Scientist: The target is an mRNA interferase from Campylobacterota, possibly a single domain of it: MHFNIYWANLSPVVGREQAGHRPVLVISNDIENQMDIVTVIPVTSRKTGRKVYPNEVLFTLNGKEAILLCHQVRTISKQRLDKKISLLDPKLQQKVIDVLCMRFM

The starting design is a 75-residue minibinder: GKSKEEVIKEVAEKVVKAFERLAGRPVSEEDKKAAVKYLKLYPSAEEIKRNLLQILLAFYTMVKDGSFAKYILNN

A model of the two together, with the target as the first chain:
Amino acid sequence: MHFNIYWANLSPVVGREQAGHRPVLVISNDIENQMDIVTVIPVTSRKTGRKVYPNEVLFTLNGKEAILLCHQVRTISKQRLDKKISLLDPKLQQKVIDVLCMRFM
Amino acid sequence: GKSKEEVIKEVAEKVVKAFERLAGRPVSEEDKKAAVKYLKLYPSAEEIKRNLLQILLAFYTMVKDGSFAKYILNN
């Protein structure tokens, strides 16, 4: 599960959180994933002209540009995960952790 | 060196203090208890030390979301 992208059901949501069936990146490790919950980052497609902010990570998903919304990291029930899509490019995995952990610096 | 139990106690205190500093509110006693149980899932003191950033991130996110004690203590 760790650093793999899955389809997930994120409804219902609160506020401006990302909702619906969409890709999420699982960032919780195998020890954490023994629980009934996982920690995930929602993915959104990158529309033309969309800026990528410092709290986001640009990557490629199935040949198209996509954005990891690291500021929307959240816990969800493991039961909300559906089909696995792909592994996040290993070159980006440390970058994701660095962006998530900026608040602890 | 230090035992796994000593490392768990020290790391649990560290993650609690980091949360309180960043979120500006105290960690509940249930979430503190859950932190110890969560850290016991790691196989050794060395694995805890190696994964400290991941542990901080998980603790912060789950406590902030209100899910930590619920899932840790009831699983």

Where do they meet?

Colleague: The binder's third helix lies across the site, flanked by its other helices. On the target, Ile97, Leu100, Cys101 and Phe104 form a hydrophobic patch beside Arg103. Nearby are the polar Asn29 and acidic Glu32, then Met35 and a strand surface bearing Ile37, Thr39 and Thr75. The structures and the direction of each binding change are computed, with no measurement to confirm them.

Scientist: Binder Leu22, in the first helix, rests against target Arg103 and Phe104. What does Leu22Arg do?

Colleague: Predicted affinity is lower, and the complex cannot be modelled reliably. A positive charge beside the target's arginine and a nonpolar ring is plausibly a poor match. The starting design remains the current lead.

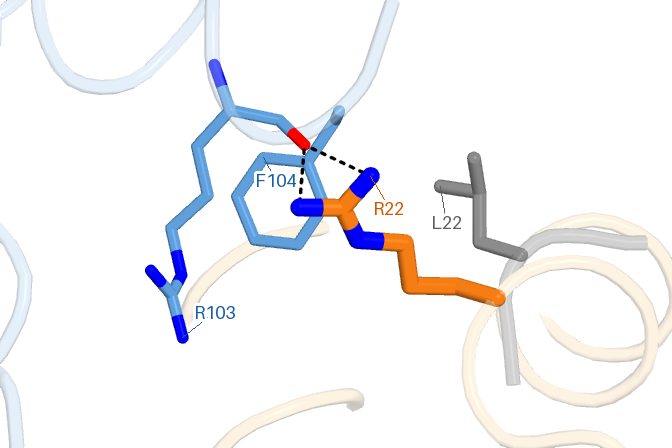
Leu22Arg is shown near target Arg103 and Phe104, with the old side chain gray, the new one orange and target residues blue. These views use one predicted model apiece and draw its polar contacts as dashes; the discussion ignores those that don't recur across predictions.

Scientist: And Leu22Val, at the same spot?

Colleague: Predicted affinity increases, making this the current lead. Valine keeps both contacts, and neighboring binder Arg21 gains a hydrogen bond to the backbone of target Phe104. A shorter hydrophobic side chain may let the helix settle closer.

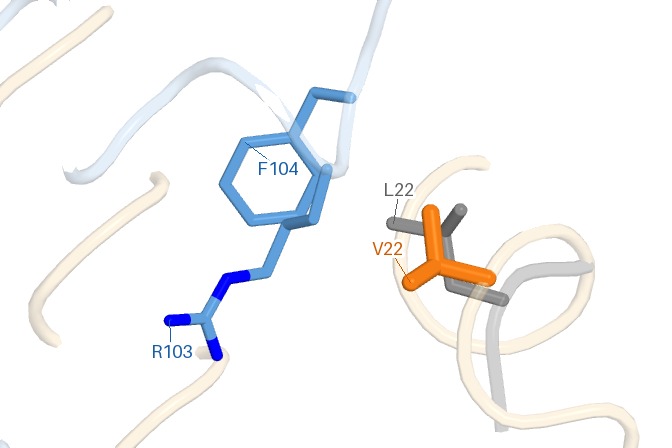
Leu22Val is shown beside target Arg103 and Phe104.

Scientist: Arg21 makes that backbone bond, and binder Leu56 in the third helix contacts target Phe104. What about Arg21Lys with Leu56Tyr?

Colleague: The pair is computed to be unfavorable. Tyrosine still meets Phe104, but lysine finds no lasting partner. The lost hydrogen bond or the added bulk could be responsible.

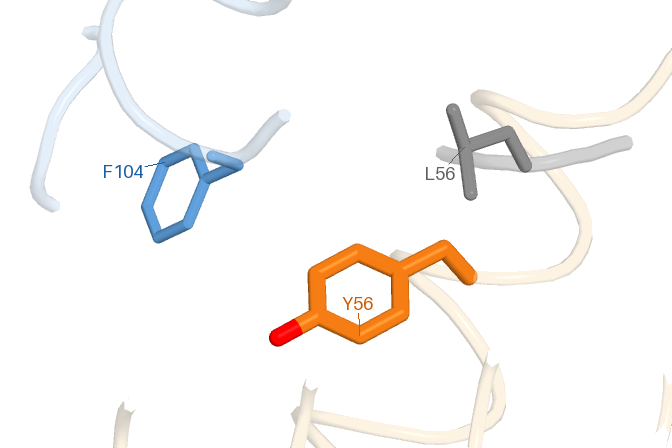
Leu56Tyr is shown with target Phe104.

Scientist: In the third helix, binder Leu53 touches target Cys101, while Leu57 touches Ile97, Leu100 and Cys101. How do Leu53Trp and Leu57Tyr fare together?

Colleague: Predicted affinity is far lower, with no trustworthy binding arrangement. Two large rings probably overfill the hydrophobic patch, though either might do the damage alone.

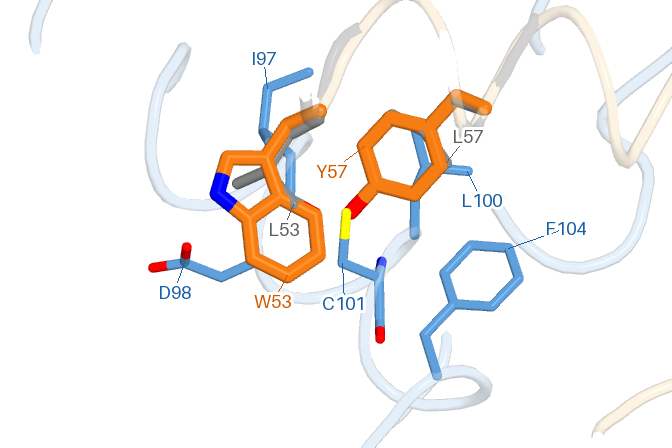
Leu53Trp and Leu57Tyr are overlaid on the earlier design's pose, near target Ile97, Leu100, Cys101 and Phe104.

Scientist: Binder Leu41, in the second helix, lies against target Met35. What happens with Leu41Gln?

Colleague: That design ranks lower. Glutamine still reaches Met35, but binder Tyr42 and Gln54 lose hydrogen bonds to target Asn29 and Glu32, respectively. A polar amide may suit methionine less well and shift the neighboring contacts.

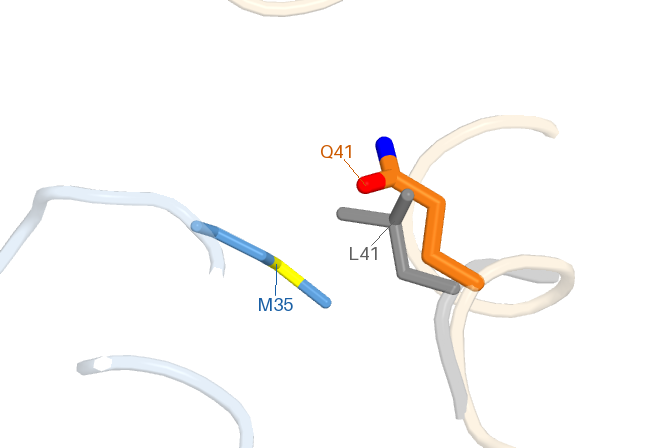
Leu41Gln is shown at target Met35, with the old binder overlaid on the new pose.

Scientist: Binder Tyr42, in a loop, hydrogen-bonds to target Asn29 and touches Ile31. Gln54, in the third helix, meets Asn29 and bonds to Glu32 and the Ile27 backbone. What of Tyr42Met with Gln54Phe?

Colleague: Predicted affinity decreases. Methionine only grazes target Ile31 and Glu32, while phenylalanine lies against His2, Phe3 and Ile27. Neither side chain can make the former hydrogen bonds, and the new nonpolar contacts apparently do not compensate.

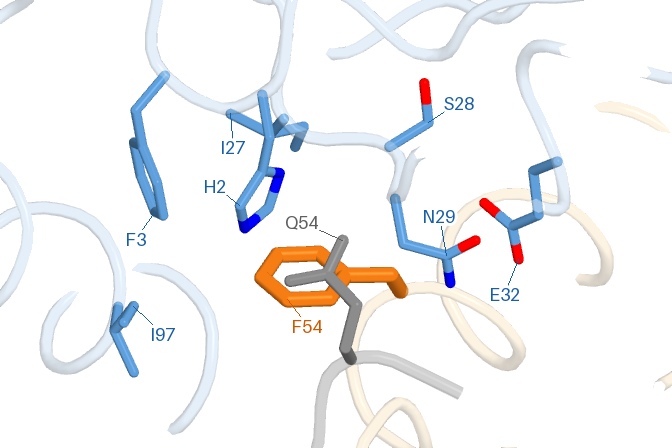
Gln54Phe is shown among target His2, Phe3, Ile27, Asn29 and Glu32.

Scientist: Binder Met62, in the third helix, sits against target Met35, Ile37 and Thr75. What does Met62Glu give?

Colleague: It is computed to be strongly unfavorable, and the binder's placement becomes uncertain. Burying a carboxylate against this largely nonpolar surface would cost it water, with little in return.

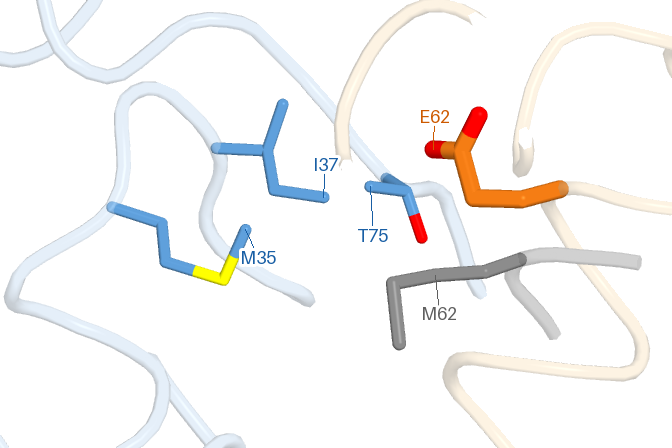
Met62Glu is shown near target Met35, Ile37 and Thr75.

Scientist: Binder Leu53 touches target Cys101, and Asn75, at the binder's tail, has no persistent contact. What about Leu53Glu with Asn75Val?

Colleague: Predicted affinity is about the same, and the current lead stays. Glutamate contacts target Ile97 and Cys101 despite the like charge of nearby Asp98, and valine remains unengaged. Position 53 may be exposed enough for the carbon chain to touch the patch while the charge stays in water.

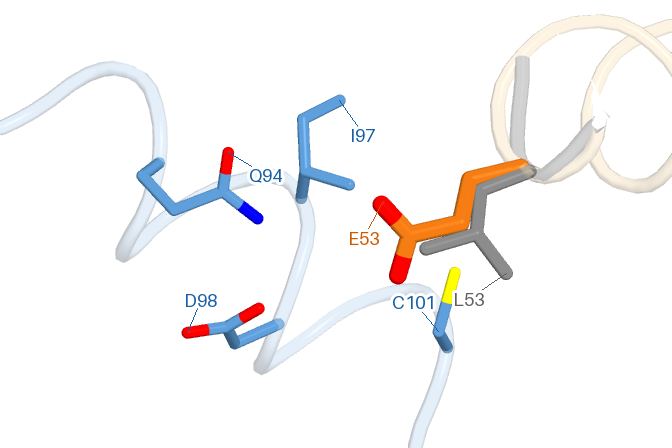
Leu53Glu is shown with target Gln94, Ile97, Asp98 and Cys101.

Scientist: Binder Arg21 bonds to the backbone of target Phe104, and Leu56 leans on that same residue. How does Arg21Leu with Leu56Phe compare?

Colleague: It ranks far lower, and the docking is unreliable. Leucine cannot donate that hydrogen bond, and phenylalanine may crowd Phe104. As in the lysine and tyrosine design, the two effects cannot be separated.

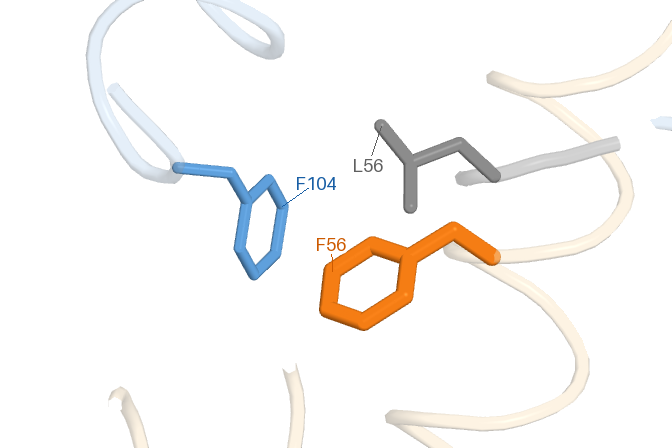
Leu56Phe is shown beside target Phe104.

Scientist: Binder Tyr71, in the fourth helix, covers target Ile37. What does Tyr71Ile do?

Colleague: Predicted affinity is lower. Isoleucine only brushes Ile37, and binder Lys64 ends up near the like-charged target Arg103. The shorter side chain probably lacks tyrosine's reach, and it also has no hydroxyl.

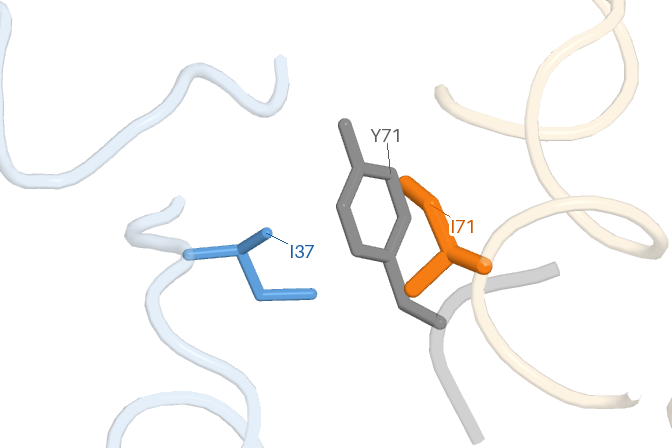
Tyr71Ile is shown next to target Ile37.

Scientist: Binder Pro43, in a loop, lightly touches target Ile31. What if Pro43Leu comes with Tyr71Trp, at that Ile37 contact?

Colleague: Predicted affinity decreases sharply, leaving no dependable model of the complex. Losing proline could loosen the loop, or tryptophan could be too wide for its place. Either remains possible.

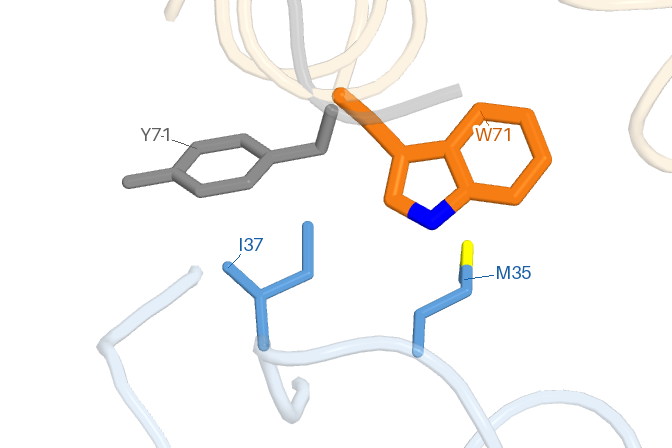
Tyr71Trp is overlaid on the earlier design's pose, near target Met35 and Ile37.

Scientist: In the second helix, binder Tyr38 hydrogen-bonds to target Glu32 and touches Met35. In the third, Tyr60 lies against target Arg103 and Phe104. What about Tyr38Phe with Tyr60Arg?

Colleague: Predicted affinity is much lower, and the binding geometry is in doubt. One replacement removes the hydroxyl that bonds to Glu32, and the other puts a positive charge near Arg103. Both are plausible costs.

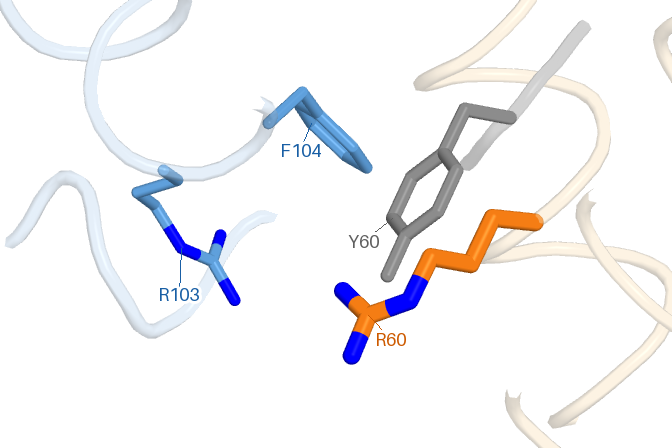
Tyr60Arg is shown near target Arg103 and Phe104.

Scientist: Back at binder Met62, against target Met35, Ile37 and Thr75, how does Met62Ser fare?

Colleague: It ranks about level, so the current lead is kept. Serine makes only faint contact with Ile37 and Thr75. Methionine's bulk therefore seems dispensable, which suggests that the trouble with glutamate is its charge.

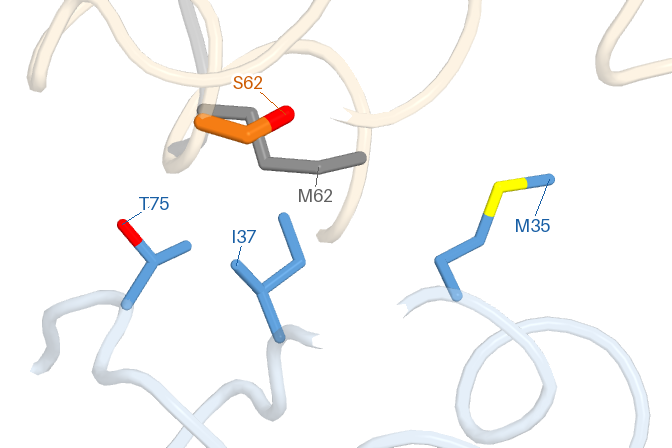
Met62Ser is shown with target Met35, Ile37 and Thr75.

Scientist: Binder Leu56 contacts target Phe104. What does Leu56Ala do by itself?

Colleague: It is computed to be unfavorable. Alanine hardly reaches target Phe104 and Met105, and binder Arg21 and Val22 both lose their hold on Phe104. Position 56 seems to need more than a methyl group to support this cluster.

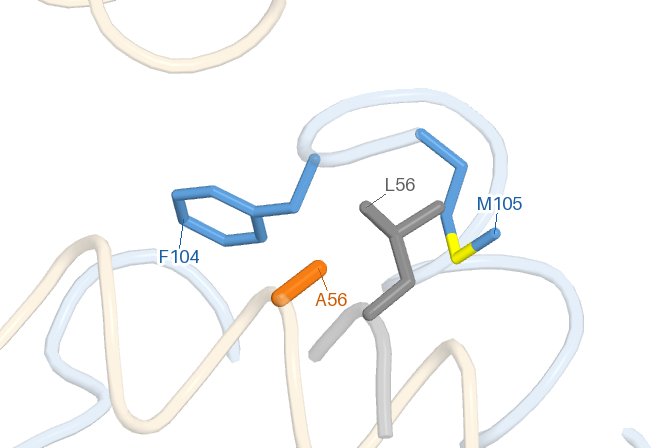
Leu56Ala is shown near target Phe104 and Met105.

Scientist: Binder Asn51, in the third helix, just grazes target Asn29. What about Asn51Ser?

Colleague: Predicted affinity is essentially unchanged, and the replacement is not carried forward. Serine has no regular partner, but such a marginal contact probably contributes little.

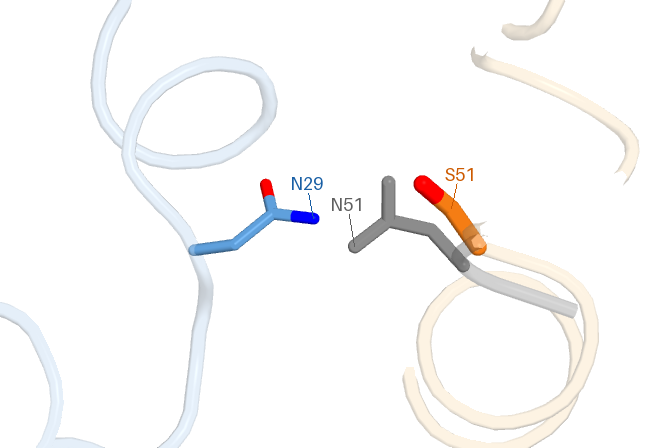
Asn51Ser is shown near target Asn29.

Scientist: Binder Glu46, early in the third helix, has no stable target contact, while Tyr71 covers target Ile37. How do Glu46Arg and Tyr71Phe do?

Colleague: The design ranks lower. Arginine stays unengaged and phenylalanine touches target Met35 and Ile37, but binder Asp65 loses its hydrogen bonds to target Thr75. The missing hydroxyl may matter, as may the charge reversal, and the contacts do not settle which.

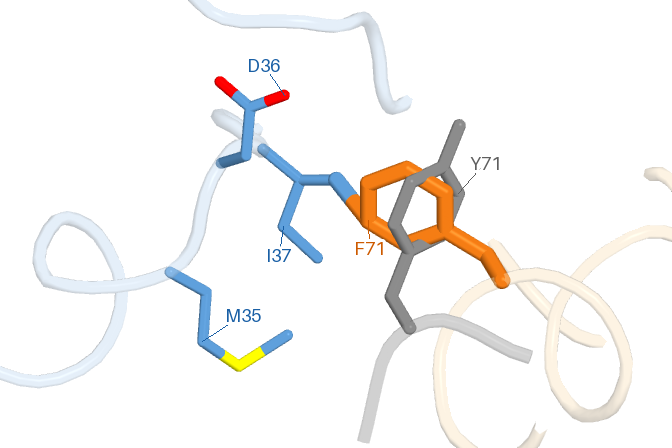
Tyr71Phe is shown with target Met35, Asp36 and Ile37.

Scientist: Binder Val22 rests against target Arg103 and Phe104. What happens with Val22Ser?

Colleague: Predicted affinity decreases. Serine keeps only the Phe104 contact. Taken with leucine, arginine and valine, this suggests that position 22 prefers a side chain both compact and hydrophobic.

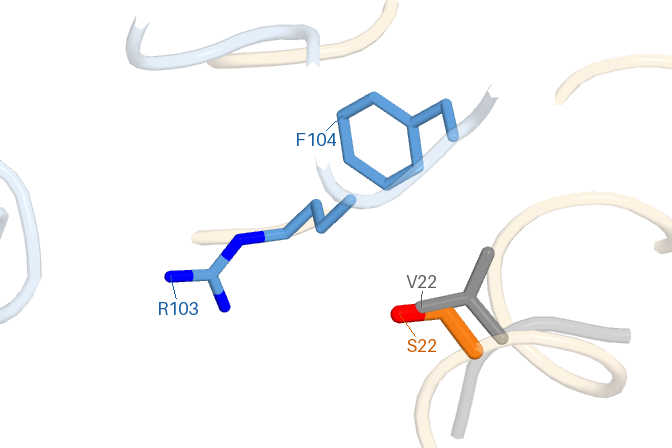
Val22Ser is shown beside target Arg103 and Phe104.

Scientist: In the third helix, binder Leu52 has no consistent target contact, and Ala58 skims target Glu32. What about Leu52Met with Ala58Gly?

Colleague: Predicted affinity is higher, and both enter the current lead alongside Val22. Methionine remains unengaged, while glycine only skims target Glu32 and Thr39. The contacts do not explain the gain, particularly as glycine usually destabilizes a helix.

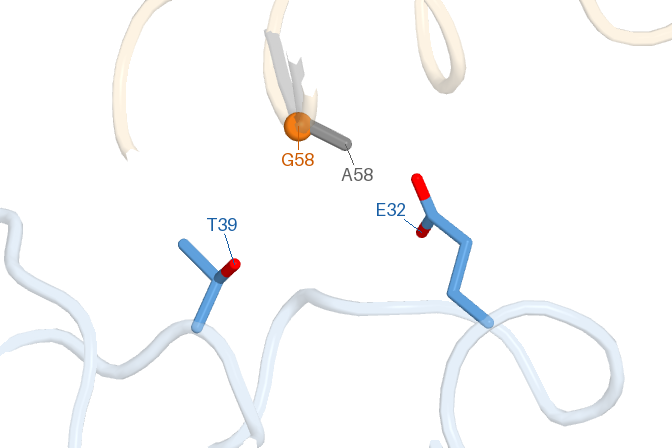
Ala58Gly is shown near target Glu32 and Thr39.

Scientist: Binder Leu56 contacts target Phe104, and Gly58 has those faint contacts with Glu32 and Thr39. What do Leu56Val and Gly58Arg give together?

Colleague: Predicted affinity increases greatly, and this becomes the current lead. Arginine forms a salt bridge with target Glu32, hydrogen-bonds to Thr39 and lies along Ile37 and Thr75. Valine touches target Phe104 and Met105, and binder Arg21 adds bonds to the Arg103 and Met105 backbones. Arginine plausibly fills a gap with a complementary charge while valine permits a closer fit, but neither can take the credit alone.

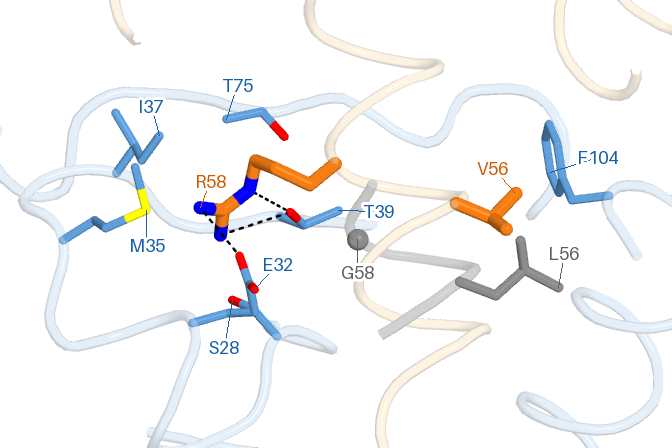
Gly58Arg and Leu56Val are shown with target Glu32, Ile37, Thr39, Thr75 and Phe104.

Scientist: Which design is best overall?

Colleague: That one, which differs from the start by Leu22Val, Leu52Met, Leu56Val and Ala58Arg. Its predicted affinity is far higher than the starting design's, and its interface is modelled with confidence.

Its sequence is: GKSKEEVIKEVAEKVVKAFERVAGRPVSEEDKKAAVKYLKLYPSAEEIKRNMLQIVLRFYTMVKDGSFAKYILNN

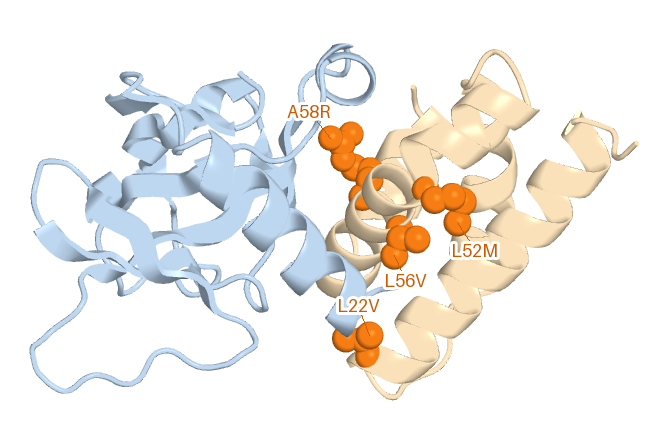
The final complex is shown with the target pale blue, the binder pale orange and the side chains that differ from the start as orange spheres.

Scientist: So what does this target want from a binder?

Colleague: Around target Phe104, the predictions favor modest hydrophobic side chains: valine at binder positions 22 and 56, with Leu57 and Tyr60 alongside. Binder Arg21 supplies hydrogen bonds to the backbone at the target's end.

Around target Glu32, they favor a positive charge and hydrogen-bond donors. Binder Arg58, Tyr38 and Tyr42 all engage it, while Gln54 bonds to target Ile27 and Asn29. Further along, binder Thr61 bonds to target Thr75, and Tyr71 covers Ile37 and bonds to Asp36. Much of this evidence comes from paired replacements, so individual contributions are uncertain.

Binder positions 51, 53 and 62 appear to allow some variation. The predictions disfavor arginine or serine at 22, glutamine at 41, alanine at 56, glutamate at 62 and isoleucine at 71. They also disfavor the designs that bring large rings to the hydrophobic patch or strip hydrogen-bond donors from around target Glu32.